Q: The target is an ANTAR domain-containing protein from *Mycolicibacter kumamotonensis*, possibly just one domain of it, and the binder is an antibody Fv made of VH and VL. What does the binder face? The sequences are these.
Target: MKTTHTRTREQHMADVAAATLHRLDILVEELEALHFQLMMLGDFTHDTDTDLAHALMNAAFAAQVIGSEQVNELVERVAATLPVRPAEGWSAA
Starting VH and VL: VH: EVKLVESGGGLVKLGGSLKLSCAASGFIFRFSIMSWVRQTPEKRLELVAAIYGVSKPSYYPDTVKGLFTISRDNAKNTLYLQMSRLKSEDTALYYCTRIENGPPYNMVLDYWGQGTSVTVSS VL: DIVLTQSTSSLSASLGDRVTITCRASQDYSNSLSWYQQRPDGTVKLLIYYASNLVSGVPSRFSGSGSGTDYSLTITNLEQEDIATYFCQQYGGSFRFTFGGGTKLEIK

Modelled complex:
């Protein structure tokens, strides 16, 4: 018999944290590619539209922040406060 | 504390090859853009290679493109610079450096190693 | 491409003095200019980025100013440990990091 109706708030948050770490790990290469590409677009537009160039470079910085050690550590800190393990199928690696 | 330690420099003959290493600690290496900067005997500084952490796109100025190869081993927290067909102009102190964003619109070299010396002799 | 000129290659000053080191860029790149200190033992530290932002842990006697193509690094209350060569550097897009020729600061 499977009990499928209710997860505790803590179990739900453990599952969200694990899924977030997994998604970040998958996305890190693409976030680096975005950082590179957005920086190049900013450089291209710098002389013709400086405000647009700055917006593109800020977007590049945001992409790198998302794929950064700091974001990864914040999510891991949340996971560490939870008394439960993520649901089956989550990798702790 | 961020620490970058270069090794592998030395004396090499014209046309020779040399591989430099940089051991990194104190940060999550695979998240960082890394680079090599050299200082010539005339004290001129030049970035000669940069590489992203995971996707590993790399950048080279025209002066060394096709001659230098930057690489990294994220499992060993180590950055490399393979130098080929060395010329006298490649004589320099080679620094391992970390590139970081300098908001709002700058990029900077926020940590430097002590450098490893390369001398290309005739 | 971008050229950075530090017109003074060597500077002598006394302890306690105020010194200013200048850097002129051939091209404006949105104040993406930084200052580095290279000590005589070869140790290099970032002092200032984005023309005037002081890096955490750098003494407040260091300051940066300027915009466009003209920039300065100012050191007040000069101390013995400030003996070093100071480089400006501009980020010019596409991983172009251009450095000035350096200004060597000595205490007389």
């Amino acid at each position: 018999m499977k009990t499928t109706h209710t997860r505790t708030r803590e179990q739900h948050m453990a599952d969200v944290a694990a899924a977030t770490l997994h998604r970040l790990d998958i996305l890190v290469e693409e976030l680096e590619a975005l950082h590179f590409q957005l920086m190049m677009l900013g450089d291209f537009t710098h002389d013709t539209d400086t405000d647009l160039a700055h917006a593109l470079m800020n977007a590049a910085f945001a992409a790198q922040v998302i794929g950064s050690e700091q974001v990864n550590e914040l999510v891991e800190r949340v996971a560490a406060t939870l008394p439960v393990r993520p649901a089956e199928g989550w990798s702790a690696a | 504390e961020v620490k970058l330690v270069e090794s592998g420099g030395g004396l090499v003959k014209l046309g020779g090859s040399l591989k430099l290493s940089c051991a990194a600690s104190g940060f999550i290496f695979r998240f960082s853009i890394m680079s090599w900067v050299r200082q010539t005997p005339e004290k001129r500084l030049e970035l000669v290679a940069a590489i992203y952490g995971v996707s590993k796109p790399s950048y080279y100025p025209d002066t060394v493109k096709g001659l230098f190869t930057i690489s990294r081993d994220n499992a060993k927290n180590t950055l490399y610079l393979q130098m080929s067909r060395l010329k006298s102009e490649d004589t320099a102190l080679y620094y391992c450096t970390r590139i970081e964003n300098g908001p709002p619109y700058n990029m900077v070299l926020d940590y430097w190693g002590q450098g490893t010396s390369v001398t290309v002799s005739s | 491409d971008i050229v950075l000129t530090q017109s003074t290659s060597s500077l002598s000053a006394s302890l306690g003095d105020r010194v200013t080191i200048t850097c002129r860029a051939s091209q404006d790149y949105s104040n993406s200019l930084s200052w580095y200190q290279q000590r005589p033992d070869g140790t290099v530290k970032l002092l200032i980025y984005y023309a005037s932002n002081l890096v955490s842990g750098v003494p407040s006697r260091f300051s940066g100013s300027g915009s466009g193509t003209d920039y300065s690094l100012t050191i007040t209350n000069l101390e013995q440990e400030d003996i070093a060569t100071y480089f400006c550097q501009q980020y010019g897009g596409s991983f172009r990091f251009t450095f000035g020729g350096g200004t060597k600061l000595e205490i007389k």

A: ANTAR domains are best known as RNA-binding modules in bacterial regulatory proteins. The site here lies on helices and mixes two characters. Acidic residues, among them target D25, E29, E32 and D43, sit close to greasy ones such as target V28, F36, M39 and F61. In the starting model, VH Y52 lies against target E32, H35 and F36, VH R30 pairs with target D25, and VL R96 pairs with target D43. Numbers run sequentially along each chain, so they don't follow an antibody numbering scheme. Every structure and every outcome discussed here is computed; none is measured, and whether any design really binds is unknown.

Q: The first step is VH Y52N, in CDR-H2. What is the tyrosine doing, and how does asparagine fare?

A: Y52 packs its ring on target E32, H35 and F36 and hydrogen-bonds to target H35. With N52 the design comes out behind in the prediction, so Y52 stays. The modelled pose of the variant is too uncertain to read new contacts from. A plausible reason is size: asparagine is polar but much smaller, and has no aromatic ring to cover target F36.

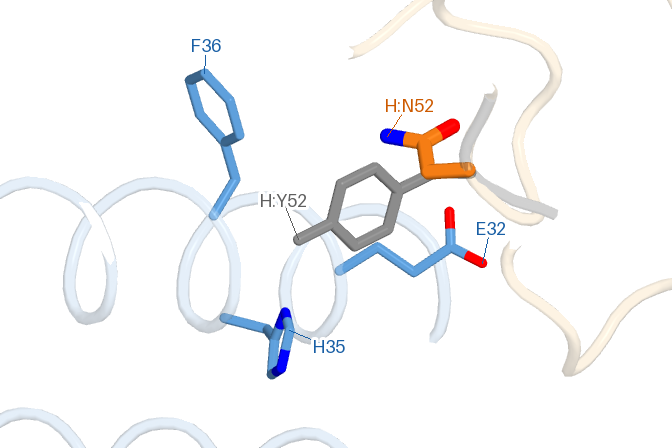
VH Y52N, with the old side chain in gray, the new one in orange and target E32, H35 and F36 in blue, the variant being laid onto the earlier design's pose. The close-ups each come from a single predicted structure, whose polar contacts are dashed; some don't hold up in repeat predictions, and the text doesn't count them.

Q: Next is VH N101L, in CDR-H3. Does a greasy side chain suit that spot?

A: N101 hydrogen-bonds to target H35 and Q64 and also rests on target F61, so it meets both polar and aromatic neighbors. Leucine comes out level with the working design in the prediction, and N101 is kept. Again the variant has no dependable pose, so the contacts can't explain the tie. Perhaps leucine's better match to F61 offsets the lost polar bonds, but that is only a guess.

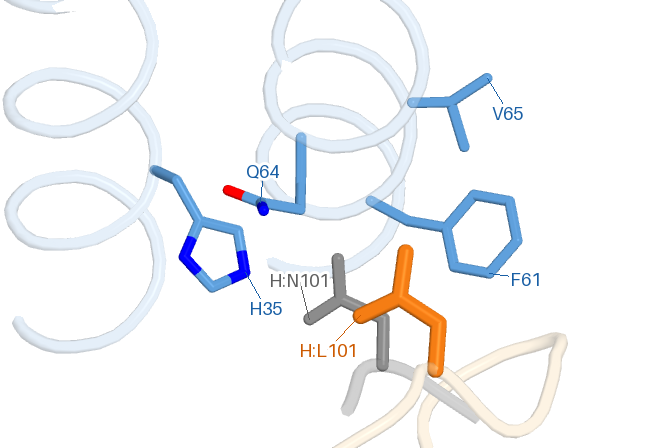
Close-up of VH N101L with target H35, F61, Q64 and V65.

Q: Three replacements now come together: VH V54R and P57I, both in CDR-H2, and VL D28Y in CDR-L1. What are the old residues touching?

A: V54 packs on target V28, and its backbone hydrogen-bonds to target E32. P57 has no steady contact, and VL D28 only grazes target H46. The trio comes out far ahead in the prediction, and all three replacements are carried forward. R54 now forms a salt bridge with target D25, hydrogen-bonds to target N72 and packs along target V28, E29 and E32, while I57 settles on target A33 and F36. VL Y28 finds no steady partner. VH R30 gives up its own salt bridge with D25, and VH I28 loses its contacts with target E69. A positive charge among acidic residues probably helps, but nothing here separates the three.

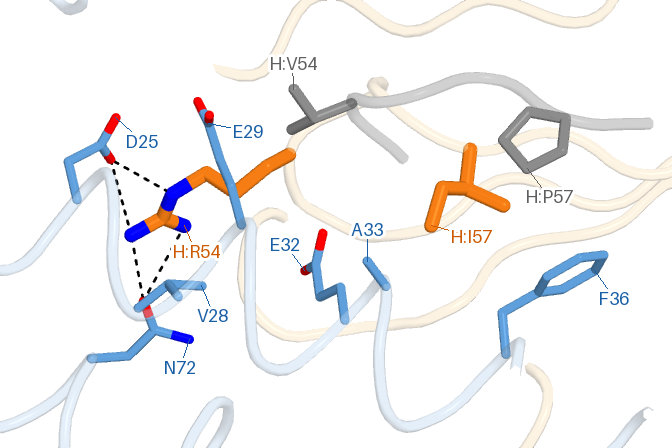
Close-up of VH V54R and P57I with target D25, V28, E29, E32, A33, F36 and N72.

Q: The next step combines VH R54K, VH P103G in CDR-H3 and VL R96S in CDR-L3. What is at stake?

A: Two salt bridges, for a start: R54 with target D25, and VL R96 with target D43. P103 packs on target F61. Together the replacements come out level in the prediction, so none is adopted. K54 keeps the bridge to D25 but not the hydrogen bond to N72, G103 hardly reaches F61, and VL S96 touches nothing steadily. Meanwhile VH P104 gains contact with target N58 and F61. Gains and losses may be cancelling, though the combination can't show which replacement does what.

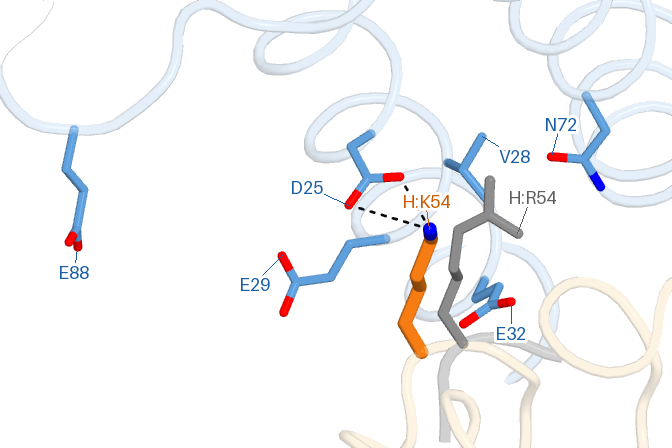
Close-up of VH R54K with target D25, V28, E29, E32, N72 and E88.

Q: What about VH P103G by itself?

A: The proline's only contact is with target F61, and glycine has no side chain to replace it. Even so, the single replacement comes out ahead in the prediction, and G103 joins the working design. G103 itself scarcely meets F61. The new contacts appear elsewhere: VH I28 and F31 both pack on target E76, and VH N74 hydrogen-bonds to target E88. Glycine is small and flexible where proline is rigid, so the loop may simply settle better, but the contacts don't prove it.

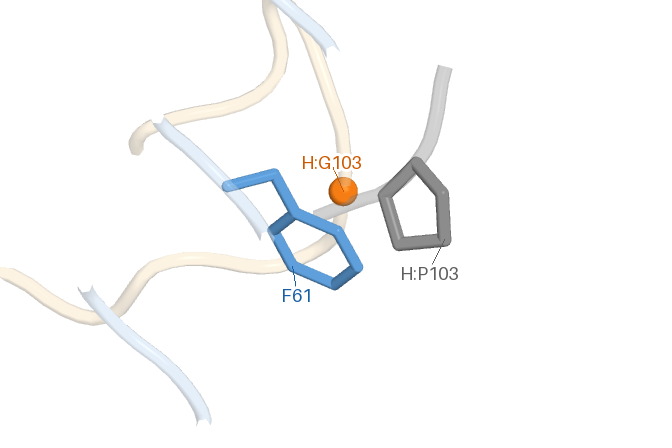
Close-up of VH P103G with target F61.

Q: Another trio follows: VH I57E, VL Y28W and VL F95L. What do these positions contribute beforehand?

A: I57 covers target A33 and F36, VL F95 packs on target F36 and M39, and VL Y28 has no steady contact. The combination comes out far behind in the prediction, and the working design is unchanged. E57 still lies on F36 but loses A33, VL L95 loses both of its partners, and VL W28 only brushes target H54. An acidic side chain near target E29 and E32 is an unpromising match, and leucine lacks phenylalanine's ring. Either could contribute; the blame can't be divided.

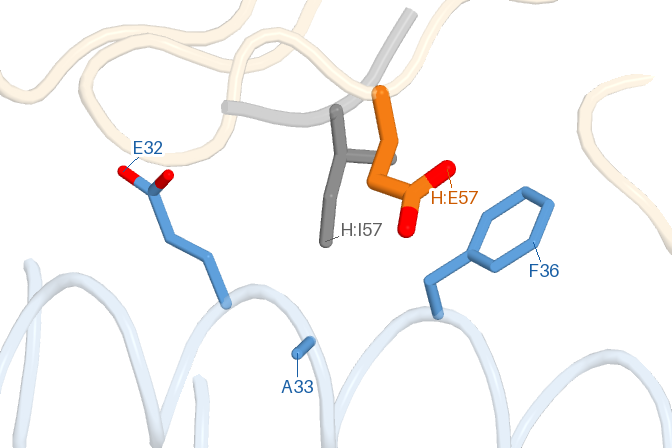
Close-up of VH I57E with target E32, A33 and F36.

Q: Now VH I57K is paired with VH Y105T, in CDR-H3. Might lysine suit the acidic surroundings?

A: It might, on charge alone. The residues being replaced are I57, on target A33 and F36, and Y105, whose ring packs on target H46 and M57. The pair comes out behind in the prediction and is not kept. K57 holds on to F36 but not A33, and gains no salt bridge. T105 makes only faint contact with target N58 and F61. Less greasy and aromatic cover is the likely cost, though the two replacements aren't tested apart.

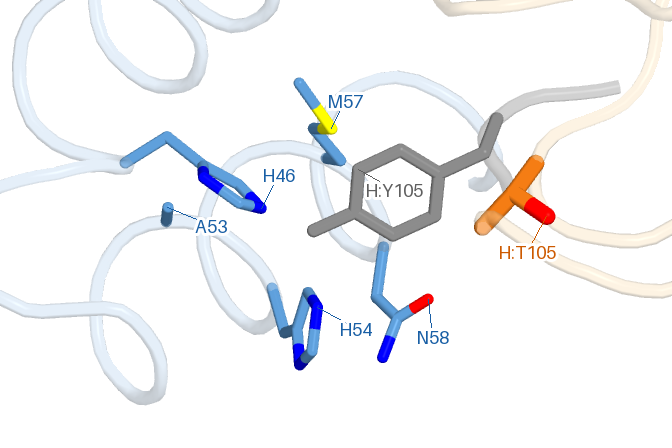
Close-up of VH Y105T with target H46, A53, H54, M57 and N58.

Q: Next come VH N101Q and VH N106D, both in CDR-H3. What does the working design have there?

A: N101 now packs on target F61 and Q64, and N106 has no steady contact with the target. This pair comes out ahead in the prediction, and both replacements are carried forward. Q101 stays on F61 and hydrogen-bonds to target H35, while D106 still touches nothing steadily. Glutamine is the longer amide, which may help it serve both neighbors. Since the two arrive together, Q101 can't be given sole credit.

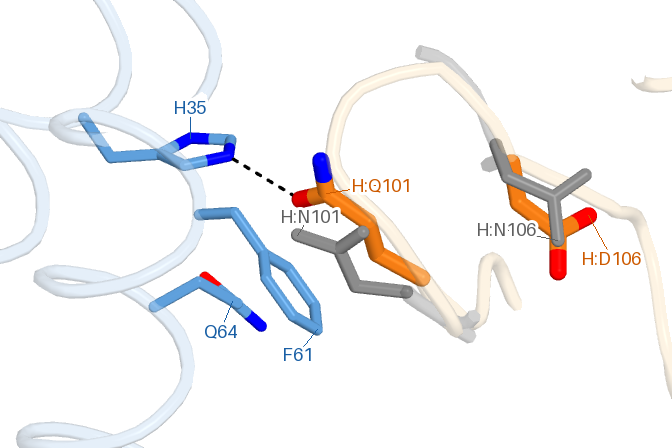
Close-up of VH N101Q and N106D with target H35, F61 and Q64.

Q: With those in place, what happens if VH G103P returns the proline?

A: G103 barely meets target F61, so on contact alone proline has something to offer. It comes out far behind in the prediction, and G103 stays. P103 does pack on F61, but the neighboring VH P104 loses its contacts with target M57, N58 and F61. VL Y29 and Y91 pick up contacts without rescuing the result. The likely reading is that a rigid residue at 103 disturbs the loop more than its own contact repays.

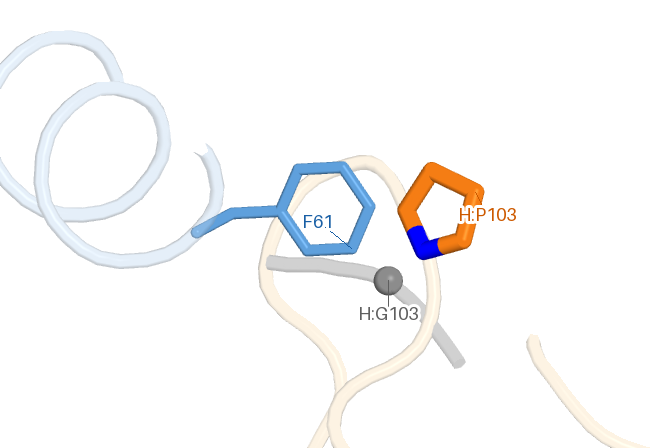
Close-up of VH G103P with target F61.

Q: VH F31Y, in CDR-H1, adds just a hydroxyl. What does the phenylalanine touch?

A: F31 packs on target N72 and E76. Tyrosine comes out level in the prediction, so F31 remains. Y31 keeps the packing and adds hydrogen bonds, one to the backbone of N72 and one to E76. Those extra bonds bring no predicted gain; perhaps the cost of drying the polar groups offsets them.

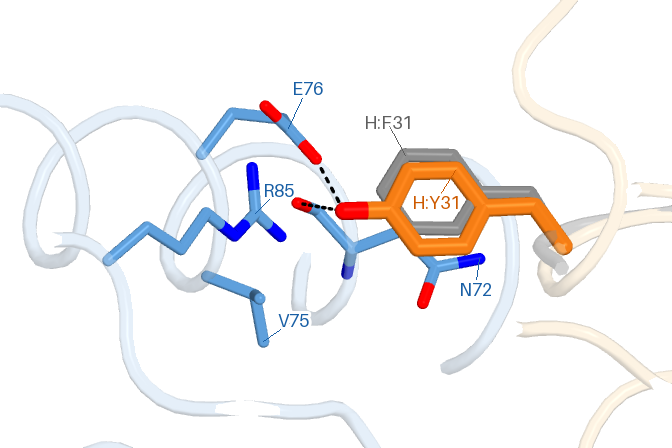
Close-up of VH F31Y with target N72, V75, E76 and R85.

Q: Then VH R54K returns, this time alongside VH Q101S. What is being given up?

A: R54 has its salt bridge with target D25, its hydrogen bond to N72 and packing across V28, E29 and E32. Q101 hydrogen-bonds to target H35 and packs on F61. The pair comes out behind in the prediction, and neither replacement is adopted. K54 keeps the salt bridge but again lacks the bond to N72; S101 keeps F61 but loses H35. Both new side chains offer fewer polar contacts, which fits the result without saying which matters more.

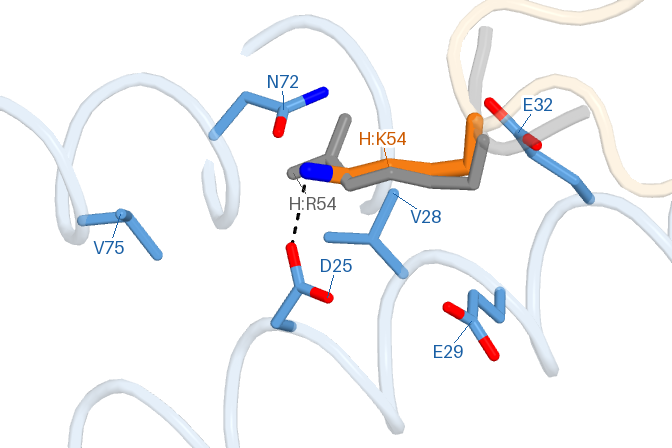
Close-up of VH R54K with target D25, V28, E29, E32, N72 and V75.

Q: Back at position 52, VH Y52Q offers a longer amide than asparagine. Is length enough?

A: Y52 still packs on target E32, H35 and F36 and bonds to H35. Glutamine comes out behind in the prediction, so the tyrosine is retained. Q52 keeps a hydrogen bond to H35 and adds one to the backbone of E32, yet it no longer packs on H35 or F36. Polar bonds apparently don't make up for the missing ring.

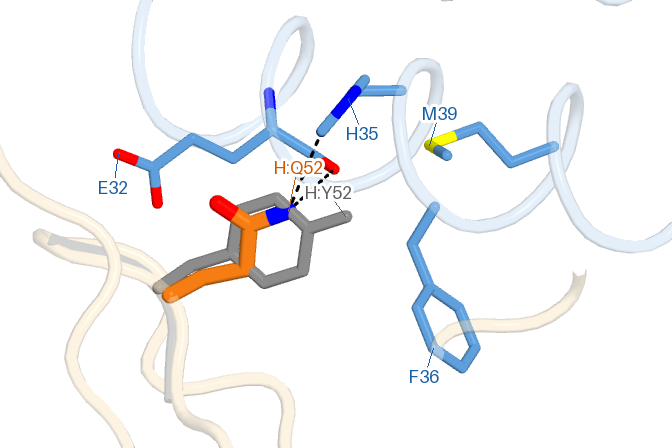
Close-up of VH Y52Q with target E32, H35, F36 and M39.

Q: And VH Y52D, at the same position?

A: The same tyrosine contacts are at stake, now against a short, acidic side chain. Aspartate comes out far behind in the prediction, and Y52 stays once more. No trustworthy pose emerges, so there are no new contacts to describe. Besides losing the ring, D52 would put a negative charge near target E32, a likely source of repulsion.

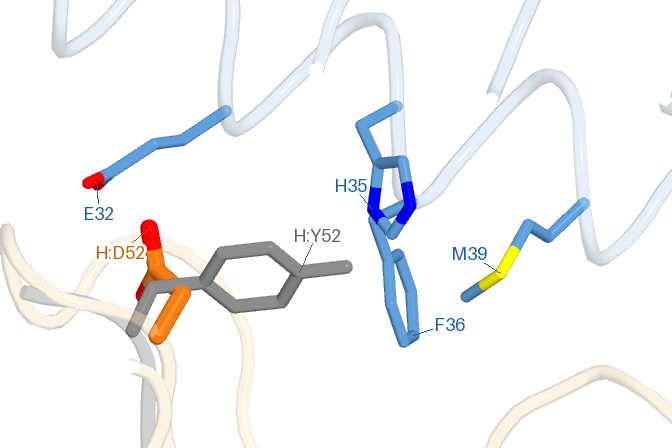
VH Y52D laid onto the earlier design's pose, with target E32, H35, F36 and M39.

Q: VH I33H, in CDR-H1, swaps a greasy residue for a polar aromatic one. What is isoleucine doing?

A: Very little: I33 just grazes target Q64. Histidine comes out ahead in the prediction, and H33 enters the working design. It packs on target E32 and hydrogen-bonds to Q64. Nearby, VH Y52 gains a bond to the backbone of F36, and VH F31 now reaches target V75. A polar ring probably suits these polar neighbors better than isoleucine does.

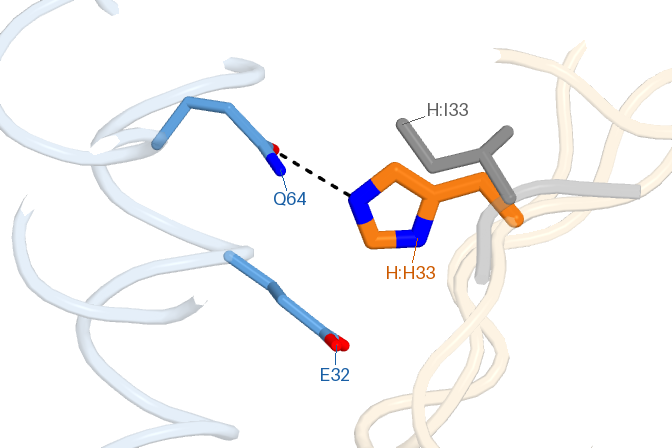
Close-up of VH I33H with target E32 and Q64.

Q: What does VH G103F do, placing a large ring near target F61?

A: Glycine makes only slight contact with F61, so aromatic stacking might seem an easy gain. Phenylalanine comes out behind in the prediction, and G103 is kept. F103 finds no steady contact at all, Q101 loses its bond to H35, and P104 lets go of target M57 and N58. Bulk at this point in the loop seems to disturb its neighbors.

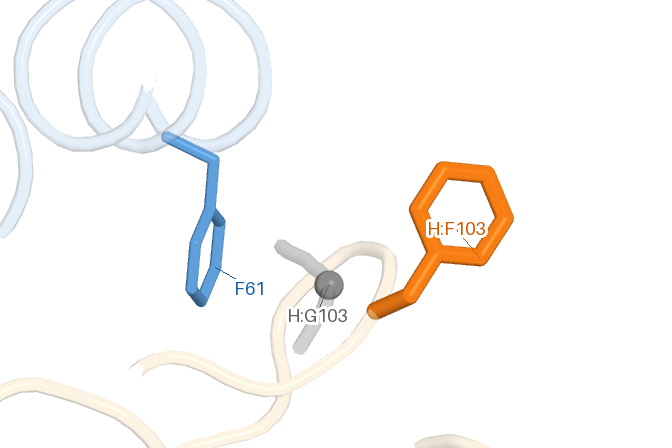
Close-up of VH G103F with target F61.

Q: Which design stands best, and how does it compare with the start?

A: The best is the one carrying VH I33H, V54R, P57I, N101Q, P103G and N106D, with VL D28Y. It comes out far ahead of the start in the prediction, with a confidently modelled interface.
Final VH and VL: VH: EVKLVESGGGLVKLGGSLKLSCAASGFIFRFSHMSWVRQTPEKRLELVAAIYGRSKISYYPDTVKGLFTISRDNAKNTLYLQMSRLKSEDTALYYCTRIEQGGPYDMVLDYWGQGTSVTVSS VL: DIVLTQSTSSLSASLGDRVTITCRASQYYSNSLSWYQQRPDGTVKLLIYYASNLVSGVPSRFSGSGSGTDYSLTITNLEQEDIATYFCQQYGGSFRFTFGGGTKLEIK

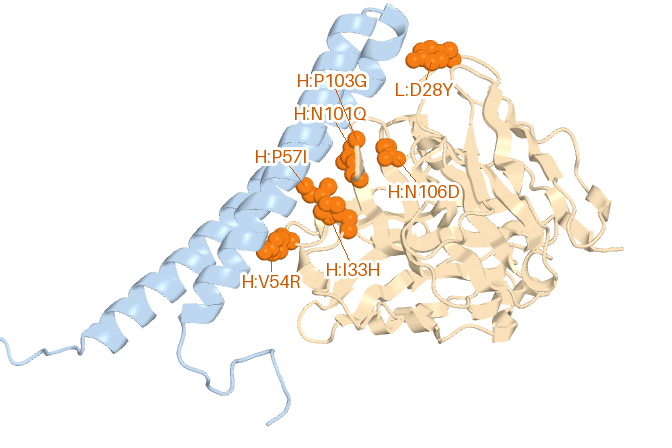
The whole final complex, with the target in pale blue, the binder in pale orange and the side chains that differ from the start as orange spheres.

Q: So what does this target want from a binder?

A: The predictions favor a tyrosine at VH 52, over target E32, H35 and F36: asparagine, glutamine and aspartate all fall behind, the acidic one furthest. At VH 54 they lean toward arginine, facing target D25 and N72, though it is only ever tested in company, and lysine's two combinations come out level and behind. VH 57 seems to want a greasy side chain against target A33 and F36, since glutamate and lysine both sit in losing combinations.

At VH 103, glycine is the clearest choice, with proline and phenylalanine both behind it; a contact gained there can cost the loop more than it brings. VH 33 favors histidine beside target E32 and Q64. VH 101 appears to suit glutamine, which can reach target H35 and F61, but its partners leave doubt. At VH 31, the aromatic ring is present in both versions tried, and a hydroxyl adds nothing. VH Y105 and VL F95 are best left aromatic until tested alone, and the salt bridge from VL R96 to target D43 remains unproven. Above all, avoid adding negative charge beside the target's acidic residues, and don't trade aromatic cover for a few extra hydrogen bonds.